Substitutions in a minibinder against a bacterial cupin domain protein

The target was a bacterial (S)-ureidoglycine aminohydrolase cupin domain-containing protein.

Target sequence: MGAGLMEASRAGRPAELPSMPLPEEEILEGVPDARCLFTAESADEGASAGFWSCDVGRYEFYFGYDEFVYLVEGELTVTEGERTFEMRPGDTAHFPQGCTTIWHVTKKMTKYFVARAPYDEE

Starting binder sequence: GLPPMALVMMFSGETKRMMEAEGATEKEIKSMQNQFFLKLKEQGVDTEEKAQALLDRMVEEFRKAR

Here is the predicted structure of the unmutated complex.
């Protein structure tokens, strides 16, 4: 993976994403067939971007890092505590480090994400 | 090997729940997450096996310090 892989994601999302299974204890309903491909990483490894996909179901997802999301396809709701919001293609969201969410995927989804690694300069 | 960001995702809801069972505050859990990422980088950890071992040791040390 060298200097020549710059901006590959401008050609579109990858046709196929590698499997990246969710921990079984976080699967509430369904078979996630979760997949993830990191397509870029900052030089200091403090930020990474890529695509993540998941099938219909309900899943717990704890964010141990900040994540910014653009929904490419699918339909889902995300619940944090008593708050629930919907996402459809074109929607964006930000999940701050530390939030615990429940994802109810109602149509197979794909998101583009940028994740910012946990960081503490103190 | 796997990048630190992929490995830091191993700090899951299960890890959070285990720490909460030991009385961890939200601050302590976030601190553990931050330290896990930093140690992954500092120690050049690039496999799930080594990352899990590191995480297990960090949680155990937290438990003993309680």
């Amino acid at each position: 993976m060298g200097a020549g892989l710059m901006e590959a994601s401008r050609a579109g999302r990858p046709a196929e994403l590698p499997s990246m299974p969710l921990p079984e204890e976080e699967i509430l309903e369904g078979v996630p067939d979760a997949r993830c491909l990191f397509t870029a990483e900052s030089a200091d490894e403090g930020a990474s971007a890529g695509f993540w996909s998941c099938d219909v179901g309900r899943y717990e997802f704890y964010f141990g890092y900040d994540e910014f999301v653009y929904l490419v396809e699918g339909e889902l709701t995300v619940t944090e505590g008593e708050r629930t919001f919907e996402m459809r293609p074109g929607d964006t969201a930000h999940f701050p480090q530390g939030c615990t969410t429940i994802w109810h995927v109602t149509k197979k989804m794909t998101k583009y994400f940028v994740a910012r690694a946990p960081y503490d300069e103190e | 090997g796997l990048p630190p960001m992929a490995l830091v995702m191993m700090f899951s809801g299960e890890t959070k729940r285990m720490m909460e069972a030991e009385g961890a505050t939200e601050k302590e859990i976030k601190s553990m997450q931050n330290q896990f990422f930093l140690k992954l980088k500092e120690q050049g950890v690039d496999t799930e096996e080594k990352a899990q071992a590191l995480l297990d040791r960090m949680v155990e040390e937290f438990r003993k310090a309680r």

All structures and binding effects described here were computed, and only experiments could confirm them.

The first candidate carried Ile29Val and Asn34Gln, and their predicted effect on binding was neutral. Both sat in the binder's second helix. Val29 rested more fully against the target's Tyr62, while Gln34 gave up a hydrogen bond to the target's Gln97 and reached Tyr119. The binder's Gln33 also lost its hydrogen bonds, so gains and losses may have cancelled. The starting design remained the reference.

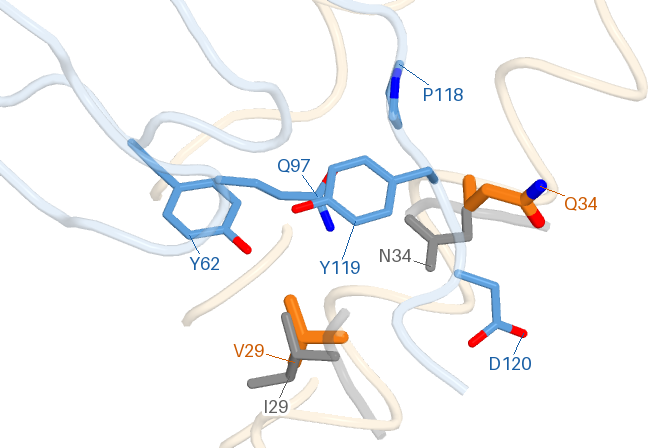
Asn34Gln and Ile29Val are shown with the target's Tyr62, Gln97 and Pro118 to Asp120, with old side chains gray, new ones orange and target residues blue. These views use one predicted model apiece and draw its polar contacts as dashes; some don't hold up in repeat predictions, and the text doesn't count them.

The next candidate combined Met5Val, Ser12Tyr and Lys30Thr, and the computed outcome was no real change. In the first helix, the shorter Val5 lost the target's Phe38 and Tyr65, but Tyr12 met Phe61, Tyr62 and Tyr65. Thr30, in the second helix, only grazed the target. New aromatic contacts perhaps offset the losses, and nothing was kept.

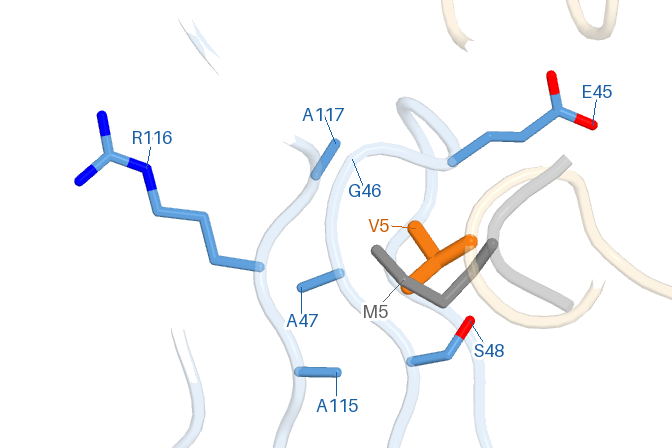
Met5Val is shown with the target's Gly46, Ala47, Ser48, Ala115 and Ala117.

Given Met9Tyr, Lys16Ile and Lys30Asn, the binder was predicted to bind worse, and the reference stood. The original residues had touched the target's Met20, Phe38 and Tyr65 (from position 9), Tyr62 (from 16) and Gln97 (from 30). The candidate could not be placed reliably on the target, so no contacts were available to explain the decline.

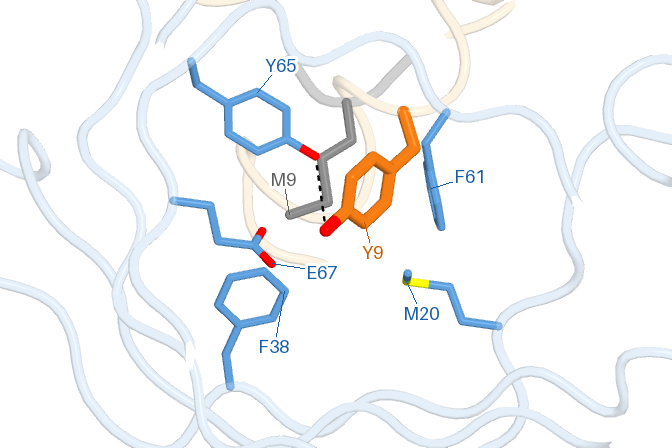
Met9Tyr is shown near the target's Met20, Phe38 and Tyr65.

With Met5Asp, Gly13Ile and Arg17Thr, the binder was expected to bind less tightly. Its position was again uncertain, and the candidate was dropped. These first-helix substitutions put a charge where methionine had met the target's Phe38 and Tyr65, added bulk where the backbone had bonded to Glu26, and removed the salt-bridge partner of Glu60. Any of these could have been costly.

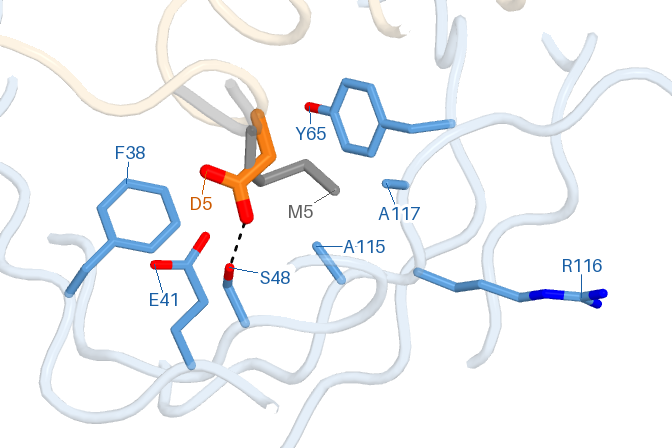
Met5Asp is shown near the target's Phe38, Ser48, Tyr65 and Ala115.

The binder was next modified by Glu22Gln, Ile29Met and Asn34Leu, and its predicted affinity rose sharply. Position 22 had no lasting target contact before or after, and position 29 still only brushed the target's Tyr62. Leu34 lay against the target's Asp120, without asparagine's hydrogen bond to Gln97 or its contact with Pro118. Removing Glu22's charge may have suited this acidic target, but the contacts did not explain so large a gain or single out a substitution. This candidate became the reference.

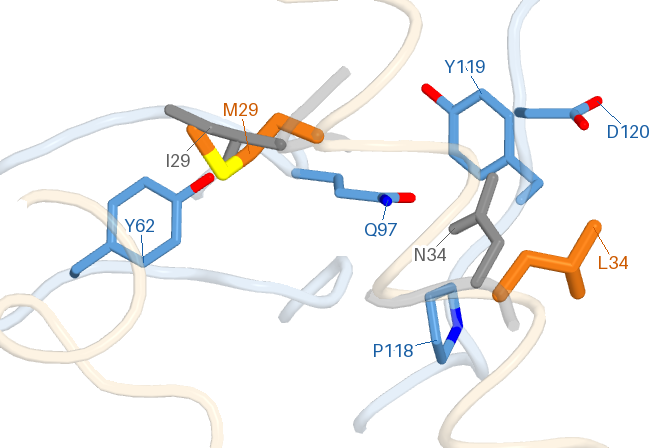
Asn34Leu and Ile29Met are shown with the target's Tyr62, Gln97, Pro118 and Asp120.

The predicted effect of Met18Arg alone was strongly favorable. Neither residue at this first-helix position held a contact with the target. Elsewhere, the binder's Ser12 gained hydrogen bonds to the backbone of the target's Tyr62 and Gly64, Met10 reached the target's Met20, and Glu14 no longer lay close to the target's like-charged Glu25. The benefit was presumably indirect, through a shifted helix or added positive charge. Arg18 was carried into the new reference.

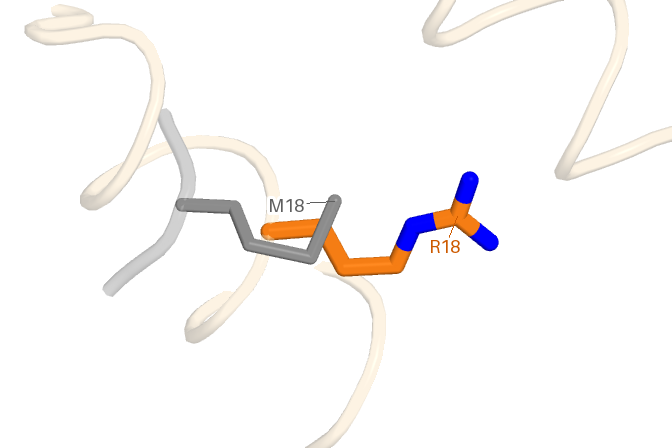
Met18Arg is shown with no target residue close enough to be drawn.

Met29Ile and Gln33Met were then made in the second helix, and the computed outcome was an improvement. Position 29 returned to its starting residue and stayed against the target's Tyr62. Met33 touched the target's Gly64 and Pro118, as glutamine had in the reference, and the binder's Met5 regained the target's Ala115. A nonpolar chain may have suited the proline ring better, though neither substitution was tested alone. Both entered the reference.

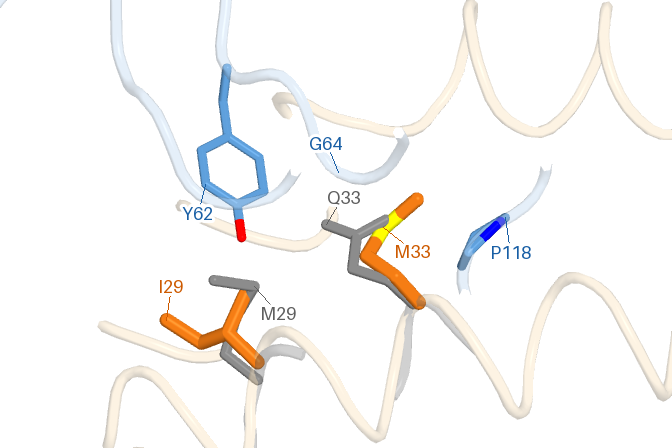
Gln33Met and Met29Ile are shown with the target's Tyr62, Gly64 and Pro118.

A candidate given Ser12Leu, Lys27Val and Leu34Glu was predicted to bind far worse. Leu12 touched the target's Phe61, Gly64 and Tyr65 but lacked serine's hydrogen bonds. Val27, in the second helix, lost lysine's salt bridge to the target's Glu122. Glu34 bonded to the backbone of the target's Asp120 but brought two negative charges together. Each was a plausible liability, and none was kept.

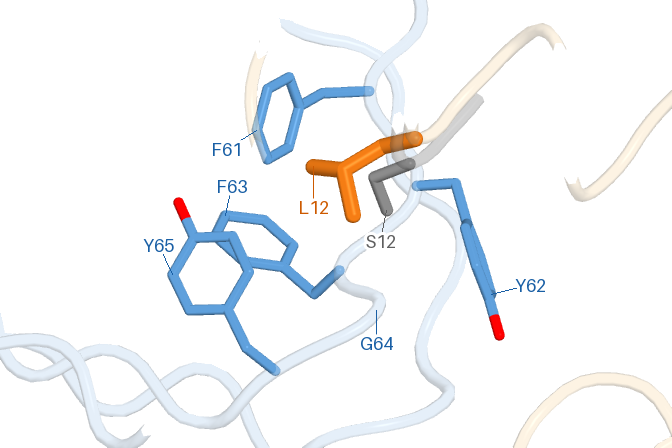
Ser12Leu is shown beside the target's Phe61 to Tyr65.

With Val8Tyr, the binder was expected to bind much less tightly. In the first helix, valine had rested against the target's Tyr65 and Pro118. Tyrosine kept both and added a hydrogen bond to the backbone of Gly64, but the binder's Met5 lost the target's Ala115 and Arg116, and Met9 lost Met20. The large ring probably displaced the helix, costing more than the new bond returned. Val8 stayed.

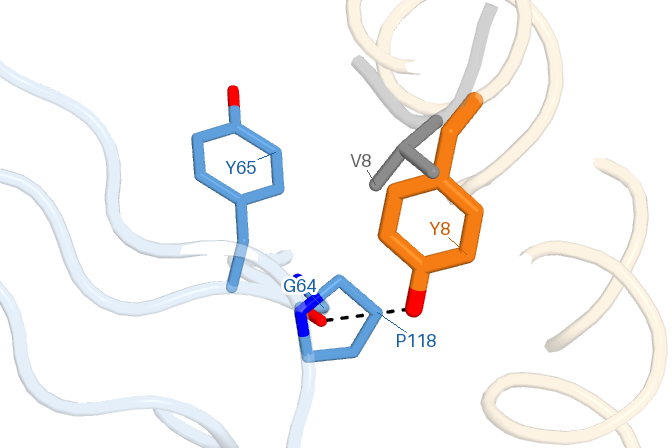
Val8Tyr is shown with the target's Gly64, Tyr65 and Pro118.

Pro4His, Lys27His and Met33Asn came next, and predicted affinity held steady. His4, at the start of the first helix, added a hydrogen bond to the target's Glu45. His27 lost the salt bridge to Glu122, while Asn33 still touched Gly64 and Pro118. Either that bridge mattered little or the new bond compensated. The reference was unchanged.

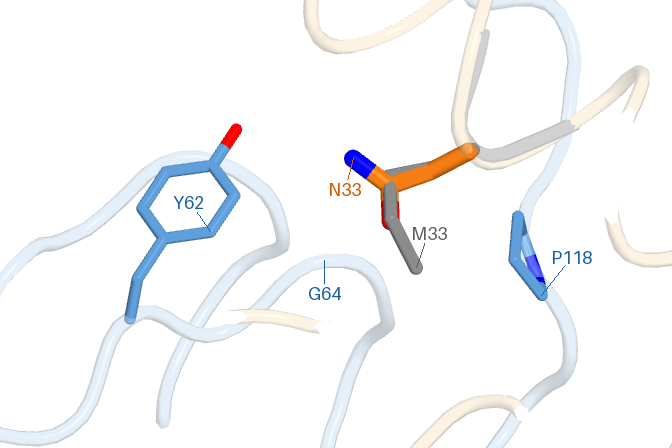
Met33Asn is shown with the target's Tyr62, Gly64 and Pro118.

The modelled effect of Pro3Leu was neutral. In the loop before the first helix, leucine kept proline's contact with the target's Phe38 and also reached Glu41. Meanwhile the binder's Pro4 lost the target's Glu45, and Lys41 lost its hydrogen bond to the backbone of Asp44. This looked like an even trade, and Pro3 was retained.

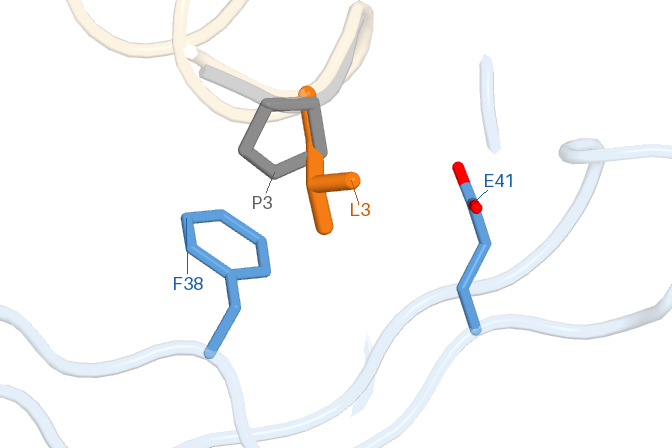
Pro3Leu is shown with the target's Phe38 and Glu41.

Another candidate paired Ser12Asp with Lys27Leu, and the computed outcome was a steep decline. Asp12 lost the hydrogen bonds to the target's backbone and sat near its negatively charged Glu26, while Leu27 lost the bridge to Glu122. Since an earlier candidate had tolerated losing that bridge, position 12 seemed the likelier cause. Neither substitution was kept.

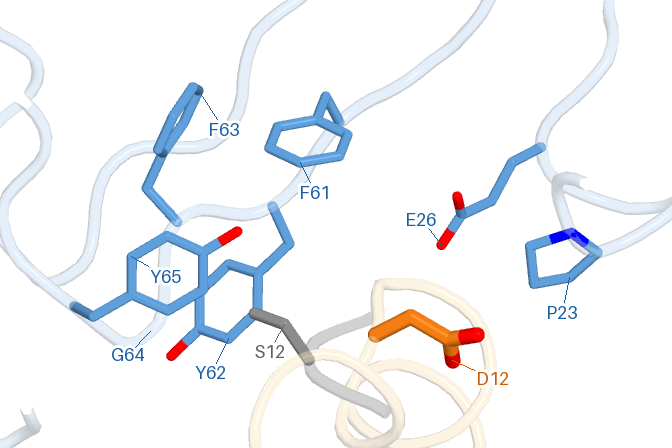
Ser12Asp is shown with the target's Glu26, Tyr62 and Gly64.

Given Met33Arg alone, the binder was predicted to bind far worse. Arginine formed hydrogen bonds with the target's Tyr62 and the backbone of Gly64 but left Pro118. Along the same helix, the binder's Lys27, Ile29 and Lys30 lost the target's Glu122, Tyr62 and Glu121, respectively. The long, charged side chain apparently unseated its neighbors, whereas uncharged residues had fitted here. The reference kept Met33.

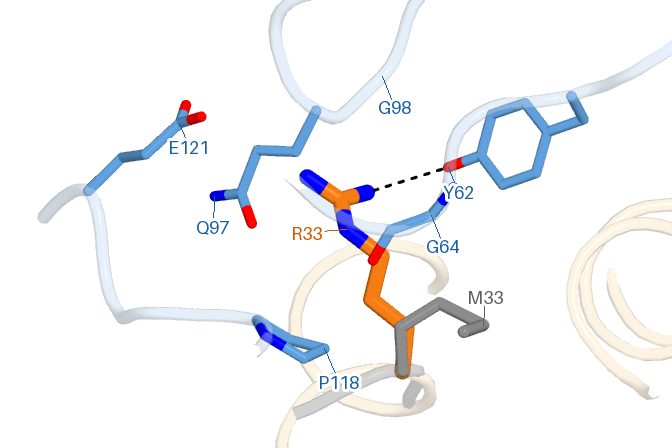
Met33Arg is shown with the target's Tyr62, Gly64 and Pro118.

With Met5Gln, the binder was expected to bind about as tightly. Glutamine kept the target's Phe38, Ser48, Tyr65 and Ala115, losing Arg116 and Ala117. A neutral chain of similar length seemed able to cover most of this surface despite its polarity. It offered no advantage, so Met5 stayed.

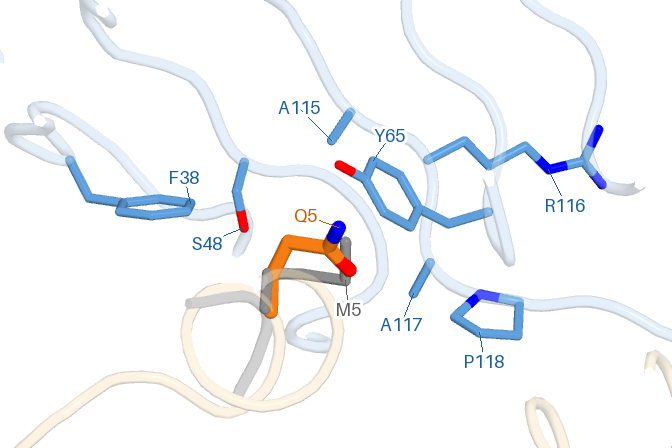
Met5Gln is shown with the target's Phe38, Ser48, Tyr65 and Ala115 to Ala117.

One helical turn along, the binder was modified by Met9Gln, and its computed affinity again held steady. Gln9 kept the target's Met20 and Tyr65 but lost Phe38 and Phe113. Those phenylalanine contacts appeared dispensable at this position, and the reference stood.

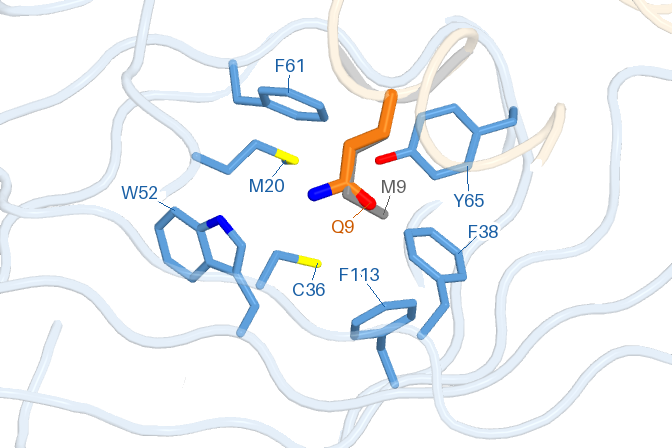
Met9Gln is shown with the target's Met20, Phe38, Tyr65 and Phe113.

The predicted effect of Ser12Lys with Lys27Ala was detrimental. Lys12 lay against the target's Phe61, Tyr62 and Tyr65 and still bonded to the backbone of Tyr62, but not Gly64. Ala27 lost the bridge to Glu122, and the binder's Pro3 and Met5 lost contacts too. Lysine may have been an imperfect stand-in for the compact serine, though its effect was not isolated. The pair was dropped.

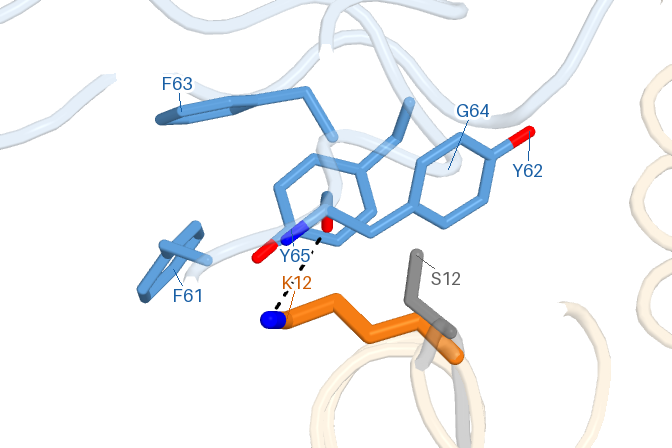
Ser12Lys is shown beside the target's Phe61 to Tyr65.

Met9Phe, Ser12Glu and Lys16Trp were made together, and the computed outcome was a large decline. Phe9 reached the target's Trp52 but lost Phe113, and Trp16 extended beyond Tyr62 to Gly98 and Thr100. Glu12 kept the backbone bond to Gly64 but not Tyr62. The binder's Pro3 and Met5 again lost contacts, suggesting that added bulk had shifted the first helix. The reference was retained.

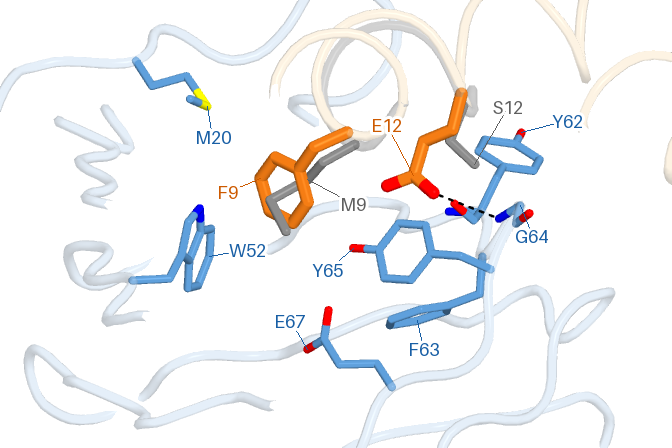
Met9Phe and Ser12Glu are shown with the target's Met20, Trp52, Tyr62, Gly64 and Tyr65.

The best design was therefore the reference carrying Met18Arg, Glu22Gln, Gln33Met and Asn34Leu. It was predicted to bind far better than the starting design, with a confidently modelled interface.

Final binder sequence: GLPPMALVMMFSGETKRRMEAQGATEKEIKSMMLQFFLKLKEQGVDTEEKAQALLDRMVEEFRKAR

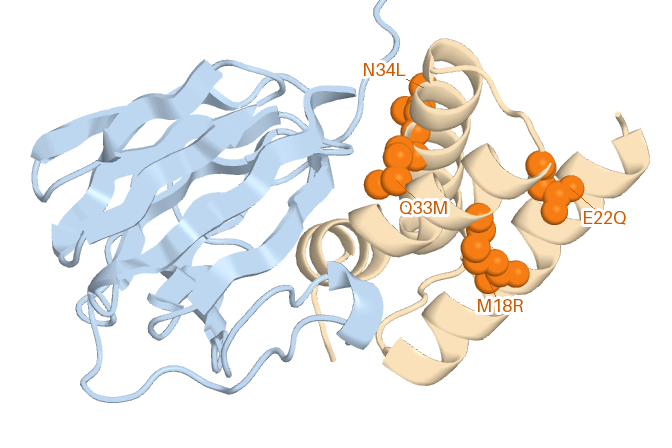
The final complex is shown with the target pale blue, the binder pale orange and the side chains that differ from the start as orange spheres.

Overall, the predictions favored a first helix seated closely against the target's Phe38, Tyr62, Gly64 and Tyr65. Binder positions 5 and 9 suited flexible, uncharged methionine or glutamine, and position 8 suited a small nonpolar residue. Position 12 favored serine once it was bonded to the target's backbone: every later replacement fared worse, although always alongside other substitutions.

On the second helix, the predictions favored Ile29 against the target's Tyr62 and uncharged Met33, Leu34 and Phe37 around its Pro118. The binder's Arg17, Lys27 and Lys30 paired with target glutamates, though Lys27 appeared replaceable, and Arg18 helped without touching the target. The clearest things to avoid were tyrosine at position 8 and arginine at position 33, which each added hydrogen bonding but disturbed neighboring contacts. Acidic residues at positions 5, 12 and 34 and aromatic rings at position 9 were also suspect, having appeared only in combinations predicted to bind worse.